Varying a minibinder against an ArsR family regulator

The target is a DNA-binding transcriptional regulator of the ArsR family from Planctomycetia. Its binding site is almost entirely helical, a hydrophobic surface with charged residues along its edges.

Target sequence: MPPTSSKASAAPKAPKASSKASPPPRPSAEIRRVADLLKQVSDPTRLQVLMLLSENERNVSELCTELGTQSQPAVSHHLSLLRHGRLIEPRRSGKHNFYGLTEAGRELAAVVHTVIG

Starting minibinder, 83 residues: SVPDQIADVLERMFEKFAELMQEAEDGADPEDVIAALKRGMQGFAKELAALYKSTDDPAEKEAAVDAAIVVFLYQMEQVEKLR

Structure prediction before any mutation:
Amino acid sequence: MPPTSSKASAAPKAPKASSKASPPPRPSAEIRRVADLLKQVSDPTRLQVLMLLSENERNVSELCTELGTQSQPAVSHHLSLLRHGRLIEPRRSGKHNFYGLTEAGRELAAVVHTVIG
Amino acid sequence: SVPDQIADVLERMFEKFAELMQEAEDGADPEDVIAALKRGMQGFAKELAALYKSTDDPAEKEAAVDAAIVVFLYQMEQVEKLR
């Protein structure tokens, strides 16, 4: 592999040290659980849904309107995932199912607000 | 680097929370341990907020948010074990 050291100082060096087999974390069951939970909420649209619900409860139609780029089936799927993660719950309110944050959902939203500001 | 600093925060979180869960195993009042878990989570989130603000790289910003979500979810799992 000829290095293109000419200009780029392309001594790729980086430190990949991090790419070298880091010791695996233990306990692995808890890390697996956290990774699964992260998949539930790391989707940008699901995070946007969470943040919108932190302002007010909303039904699916209102969420679709506010997200602007998501179909109703896609929004319903995101809600299903958040509900299985116990971050949202359906509530009363007339003829429609509205979704609001659970206590855990409110705490997560507060953490996200702390970071994003 | 920001990714290395994020990894450091998560490593310290795992170590701190394992220590707190050991204190509960050793007879500490569960409510005191829960309070400590929540304070630890808030402190790690503040560190991640500083990292978020320290970079203009969108991927690094996203990683800081993801790490904060991990910190919260992991703390929630530990709290549930004590209840």

All structures and binding outcomes here are predicted by computation, and none has been measured.

In the starting model, binder helix 3 lays I69, V70, F72 and L73 against a patch that includes target V34, L37, L38 and L108. On binder helix 2, M41, A49 and Y52 cover target V111, T114, V115 and I116. Binder K38, E77 and K81 form salt bridges with target E107, R33 and E30, respectively. Each mutant is made from, and compared with, the best design so far, called the parent sequence.

The first mutant combines L51I in helix 2 with A68G in helix 3, and computed binding stays about the same. Position 51 has no stable contact with the target as leucine or isoleucine, and position 68 only grazes target V111 and V115, with or without its methyl group. Neither replacement is kept.

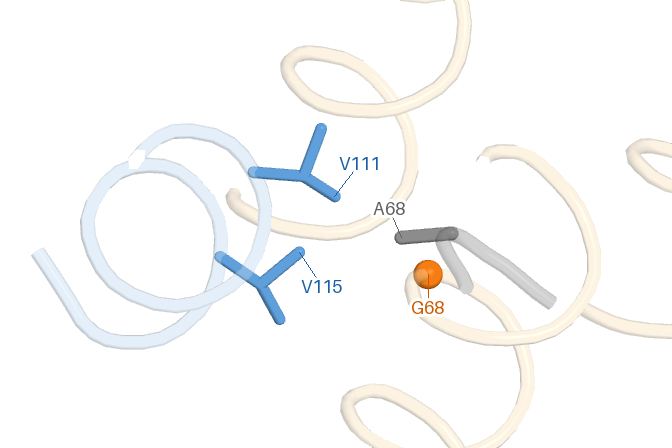
Binder A68G near target V111 and V115, with the old side chain in gray, the new one in orange and target residues in blue. In every panel, a dashed line is a polar contact in that particular model; a bond that most other predictions lack is treated as absent in the text.

A49I with E77W is predicted to weaken binding severely. In the parent sequence, A49 rests on target T114 and V115 while E77 pairs with target R33. The mutant cannot be placed reliably on the target, so its contacts are unknown. Added bulk may be the trouble, but neither replacement can be blamed individually.

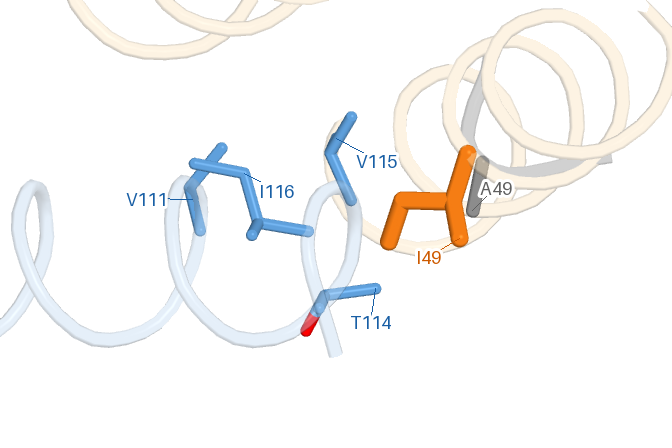
Binder A49I laid onto the parent's pose, beside target V111, T114, V115 and I116.

With Q42M in helix 2, the modelled interface improves. The glutamine has no lasting target contact, whereas methionine brushes target A110, V111 and T114. A flexible, nonpolar side chain plausibly suits this largely hydrophobic spot, although the contact is light. Binder F72 also trades target V111 for L87. Q42M joins the parent sequence.

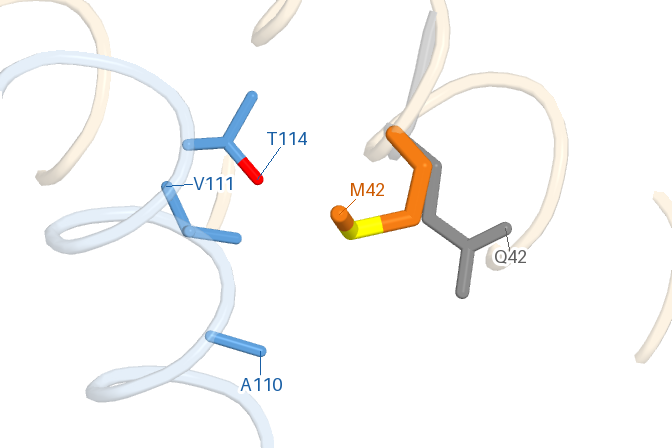
Binder Q42M near target A110, V111 and T114, with the old binder laid onto the new pose.

I69W in helix 3 sends computed binding sharply down. The isoleucine nestles among target L38, V41, S42, L47 and L108, and with tryptophan no dependable binding arrangement emerges. The likely reading is that a pocket fitted by isoleucine has no room for an indole ring.

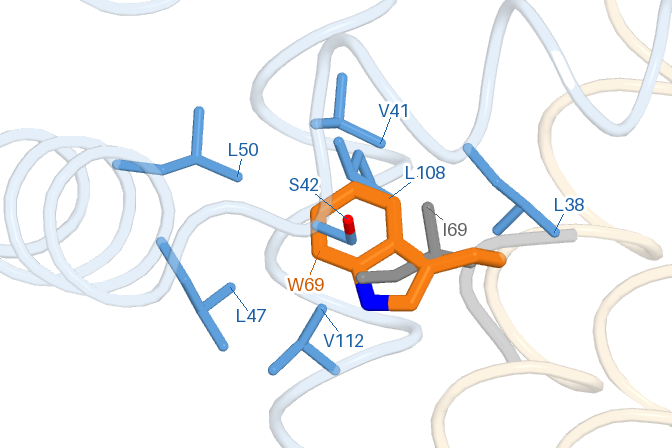
Binder I69W among target L38, V41, S42, L47 and L108.

E77I, farther along helix 3, sends computed binding sharply up. The glutamate's salt bridge to target R33 disappears, but isoleucine lies against both E30 and R33 of the target, and binder E80 takes over the pairing with R33. Charged side chains have hydrocarbon stems, so the binder may gain nonpolar packing while still satisfying the arginine's charge. Removing a negative charge near target E30 could also help. The parent sequence now carries Q42M and E77I.

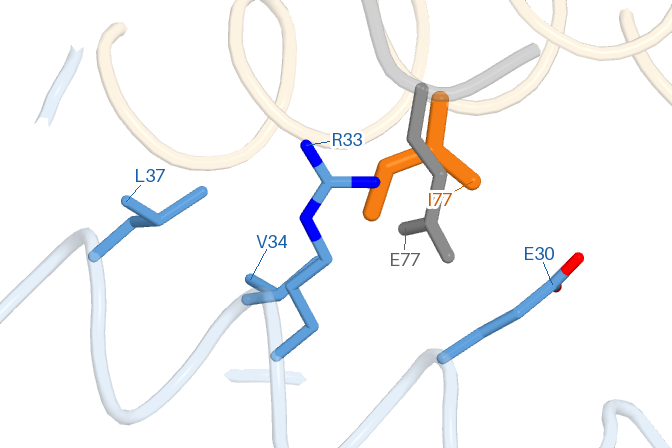
Binder E77I with target E30, R33, V34 and L37.

A49G leaves the modelled interface about as good as before. Without the methyl group, position 49 only skims target T114 and V115. The binder shifts, bringing its K46 onto target T114 and taking its I69 away from target L108. These gains and losses may cancel, and the parent sequence keeps alanine.

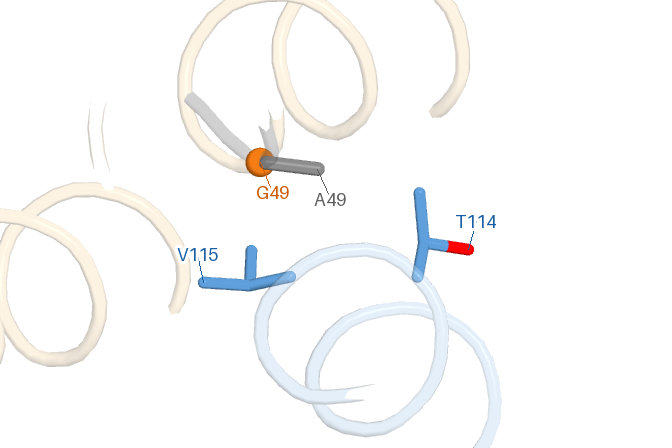
Binder A49G beside target T114 and V115.

The helix 1 replacement E11K has no appreciable effect on computed binding. Neither glutamate nor lysine holds a contact with the target, which probably explains why even a charge reversal matters so little. It is not carried forward.

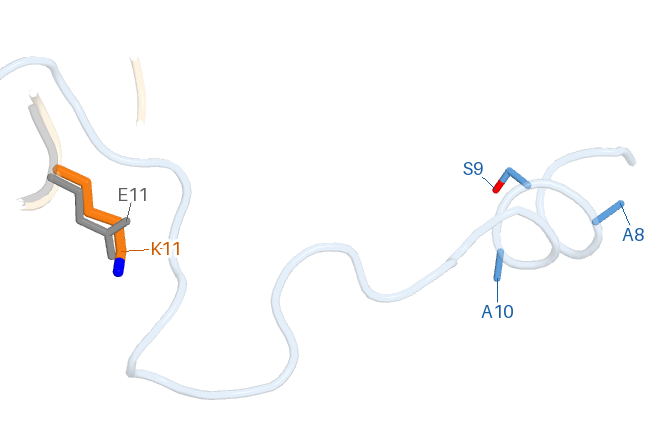
Binder E11K shown with target A8, S9 and A10.

When A45N is introduced in helix 2, the modelled interface deteriorates badly. Alanine sits against target T114, while asparagine meets target V111 instead. That switch alone hardly explains so large a loss. One possibility is that a bigger, polar amide is pressed against a nonpolar surface, giving up water without finding a hydrogen bond in return.

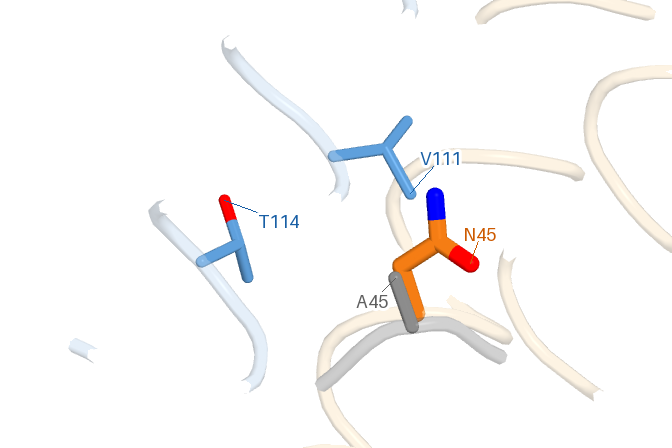
Binder A45N next to target V111 and T114.

Pairing A49G with Q75M in helix 3 leaves computed binding level. Glycine again loosens the contact with target T114 and V115, and position 75 scarcely reaches target E107 as either residue. Binder K46 picks up target T114 and binder K38 gains a salt bridge to target E103, yet these new contacts bring no net benefit. The parent sequence is unchanged.

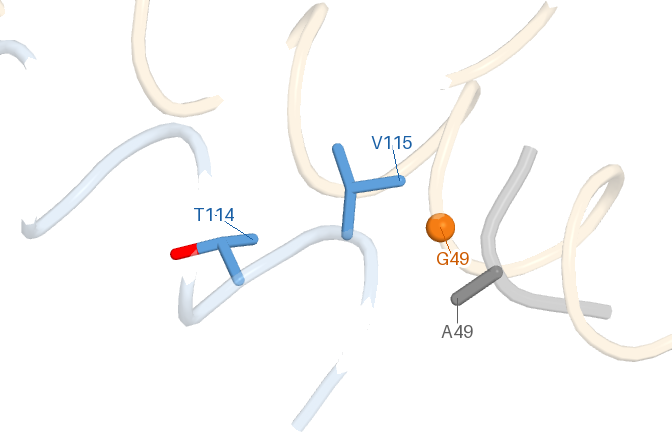
Binder A49G, from the mutant that also carries Q75M, with target T114 and V115.

F72W in helix 3 is predicted to weaken binding. Phenylalanine fits against target L87, A104, E107 and L108. Tryptophan keeps these partners and adds target L37, and binder Q75 gains a hydrogen bond to target E107. However, binder V70 loses target V34, and binder I77 loses target E30 and R33. The larger ring seems to be accommodated at the expense of packing elsewhere along the helix.

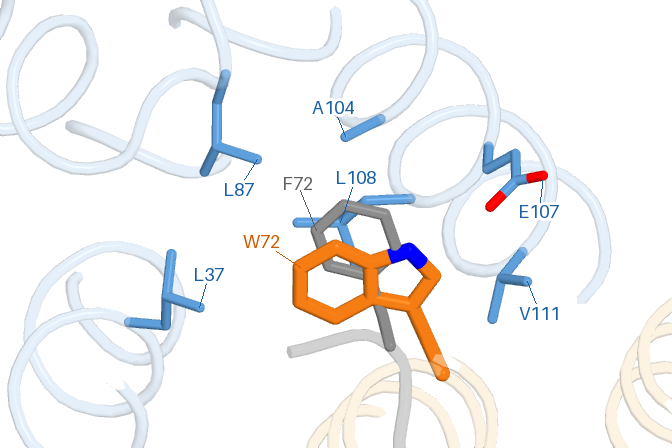
Binder F72W among target L37, L87, A104, E107 and L108.

Computed binding holds steady with A49P. Proline covers target T114 and V115 as alanine does, while nearby contacts rearrange, with binder A45 moving to target V111 and binder K46 meeting T114. Proline usually strains a helix, so its tolerance here is notable and may reflect its compact size. Alanine stays in the parent sequence.

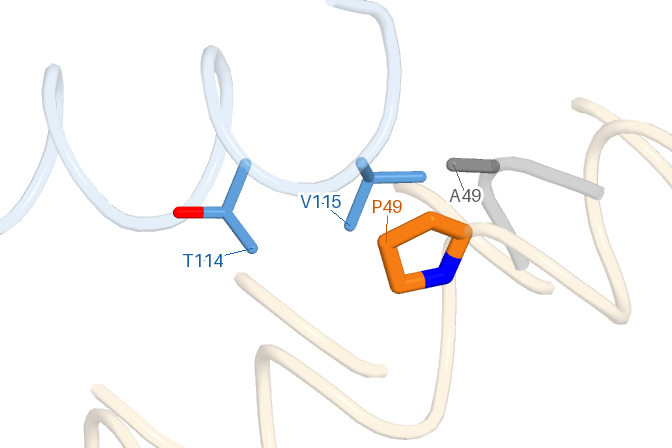
Binder A49P against target T114 and V115.

The mutant carrying E11R and I69M shows a steep fall in computed binding. Position 11 still makes no stable target contact. Methionine at 69 retains target L38, V41, S42 and L47 but loses L108. Since E11K is neutral, suspicion falls on I69M, whose unbranched, flexible chain may fill the pocket less snugly, though this pair does not isolate it.

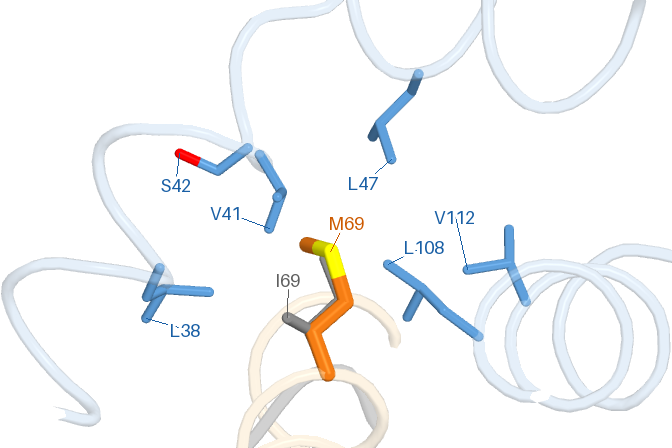
Binder I69M with target L38, V41, S42, L47 and L108.

L48G in helix 2 is predicted to weaken binding greatly. Leucine and glycine both make only glancing contact with target V115, so direct contacts do not explain the result. Elsewhere, despite some gains near target E103 and A104, binder A49, I69 and V70 lose target T114, S42 and V34, respectively. The leucine may support the binder's own fold, which glycine could loosen by leaving a cavity and making the helix more flexible.

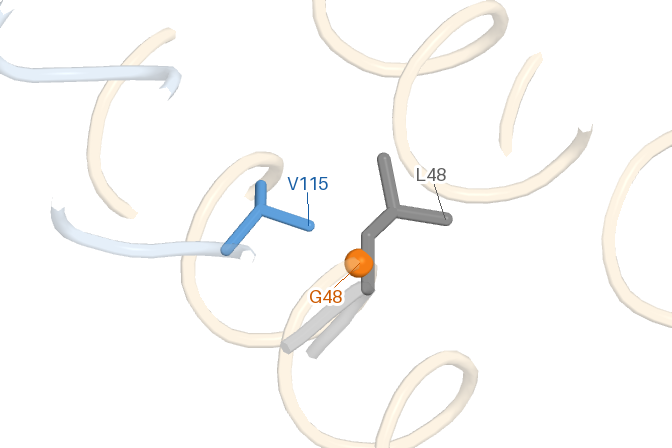
Binder L48G near target V115.

Together, A49W and L73V make the modelled interface deteriorate drastically. In the parent sequence, A49 meets target T114 and V115, and L73 lies on target V34, L37 and L38. The mutant yields no trustworthy model of the complex. Tryptophan could crowd one patch and the shorter valine could underfill the other, but their effects cannot be separated.

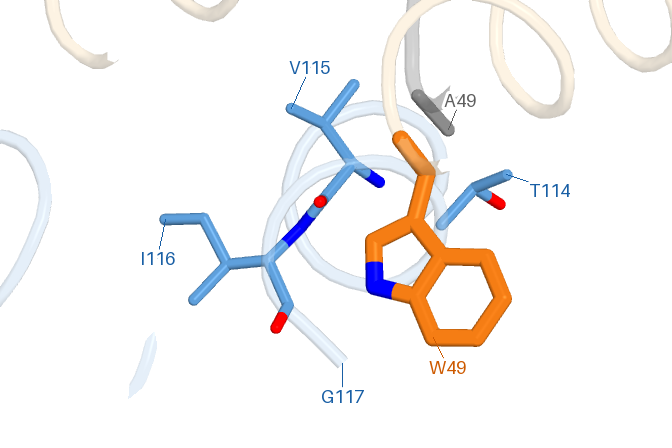
Binder A49W beside target T114, V115, I116 and G117.

With F72H, computed binding goes far down. Histidine forms a hydrogen bond to the backbone of target A104 and stays against E107 and L108, but gives up phenylalanine's packing with target L87 and A104. The hydrogen bond apparently cannot repay the cost of putting a smaller, more polar ring in a mostly hydrophobic pocket.

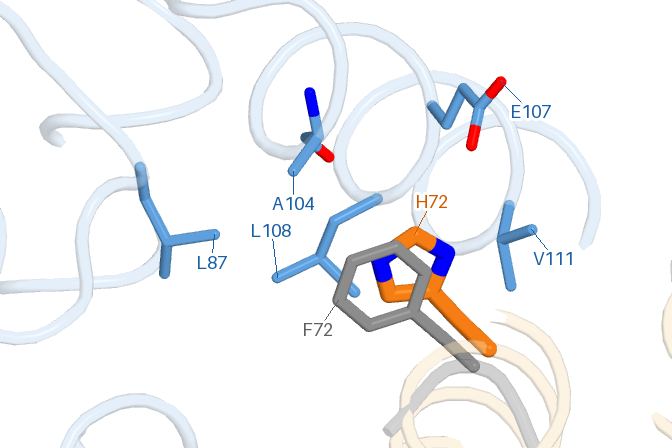
Binder F72H with target L87, A104, E107 and L108.

F72L is predicted to weaken binding by a wide margin too. Leucine touches target E107, L108 and V111 but no longer reaches L87 or A104. Binder A45 and I69 also lose target T114 and S42, respectively. Taken with the tryptophan and histidine mutants, this suggests that the pocket favors phenylalanine's particular combination of size, flat shape and nonpolar character.

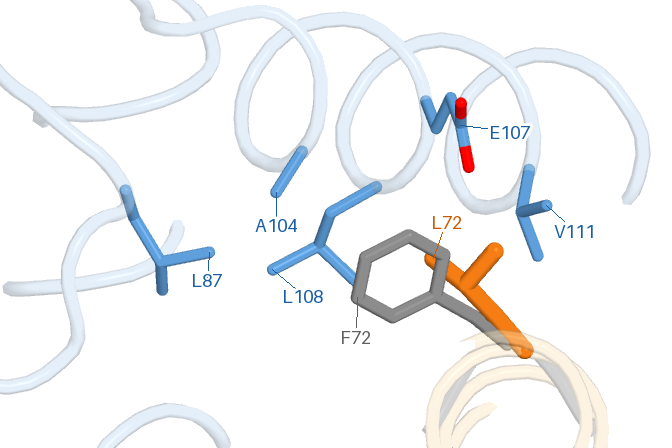
Binder F72L with target L87, A104, E107, L108 and V111.

E62K and M76Q, both in helix 3, are together predicted to strengthen binding. Position 62 has no steady partner on the target with either charge. Methionine at 76 lightly touches target R33, L37 and A104, whereas glutamine makes a hydrogen bond to target E107. Binder M42 and D66 also settle onto target V111 and L38, respectively, while binder I69 loses target L108. An amide donating to a carboxylate is a plausible source of the gain, but E62K may contribute. Both replacements enter the parent sequence.

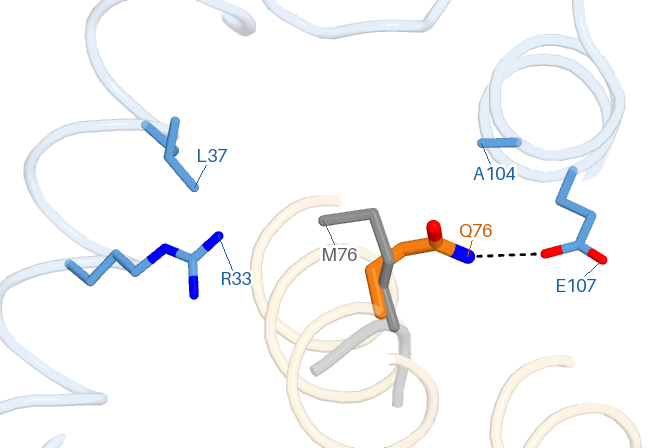
Binder M76Q with target R33, L37, A104 and E107.

Combining A64G and I77W, both in helix 3, brings computed binding down. Position 64 loses its faint contact with target V115, and tryptophan at 77 keeps target E30 but lets go of R33. The binder shifts, and its helix 1 residue F14 comes away from target I31. A bulky ring, a more flexible helix or both could be responsible, and the parent sequence stands.

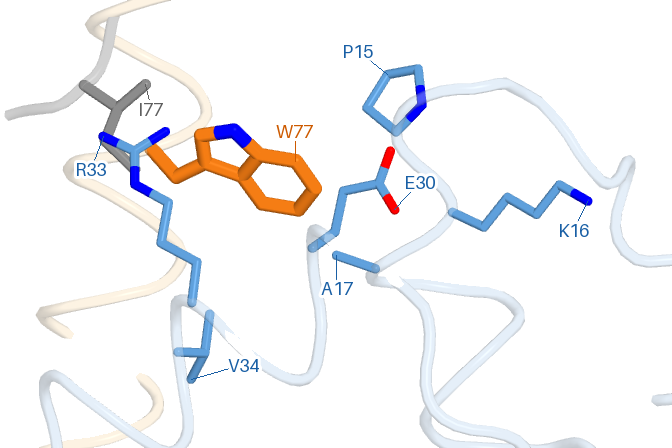
Binder I77W with target E30, R33 and V34.

The best design overall carries Q42M, E62K, M76Q and E77I. Its computed binding is far better than that of the starting design, and its interface is predicted with confidence.

Final sequence: SVPDQIADVLERMFEKFAELMQEAEDGADPEDVIAALKRGMMGFAKELAALYKSTDDPAEKKAAVDAAIVVFLYQQIQVEKLR

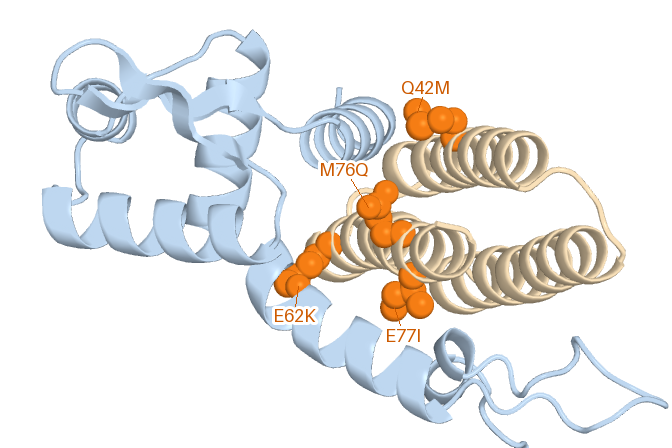
The whole final complex, with the target in pale blue, the binder in pale orange and side chains that differ from the start as orange spheres.

For this target, the predictions favor a closely fitted hydrophobic center on binder helix 3. They prefer isoleucine at 69 for the pocket formed by target L38, V41, S42 and L47, and phenylalanine at 72 against target L87, A104, E107 and L108, with binder V70 and L73 covering the patch around target V34 and L38. Along helix 2, which faces target A110 to I116, they favor methionine at 42, alanine at 45 and a compact residue at 49, flanked by M41 and Y52. Leucine at 48 appears worth keeping despite its slight contact.

At the charged rim, the models favor isoleucine at binder position 77 against target E30 and R33, with polar partners around it: binder E80 for R33, and binder Y74 and K81 for E30. Binder K38 and Q76 engage target E107, although the benefit of Q76 is seen only alongside K62. The predictions argue against tryptophan at 69 or 72, a smaller or more polar residue at 72, asparagine at 45 and glycine at 48. Bulky residues at 49 or 77, methionine at 69 and valine at 73 also look unfavorable, with less certainty because each appears only with a second replacement.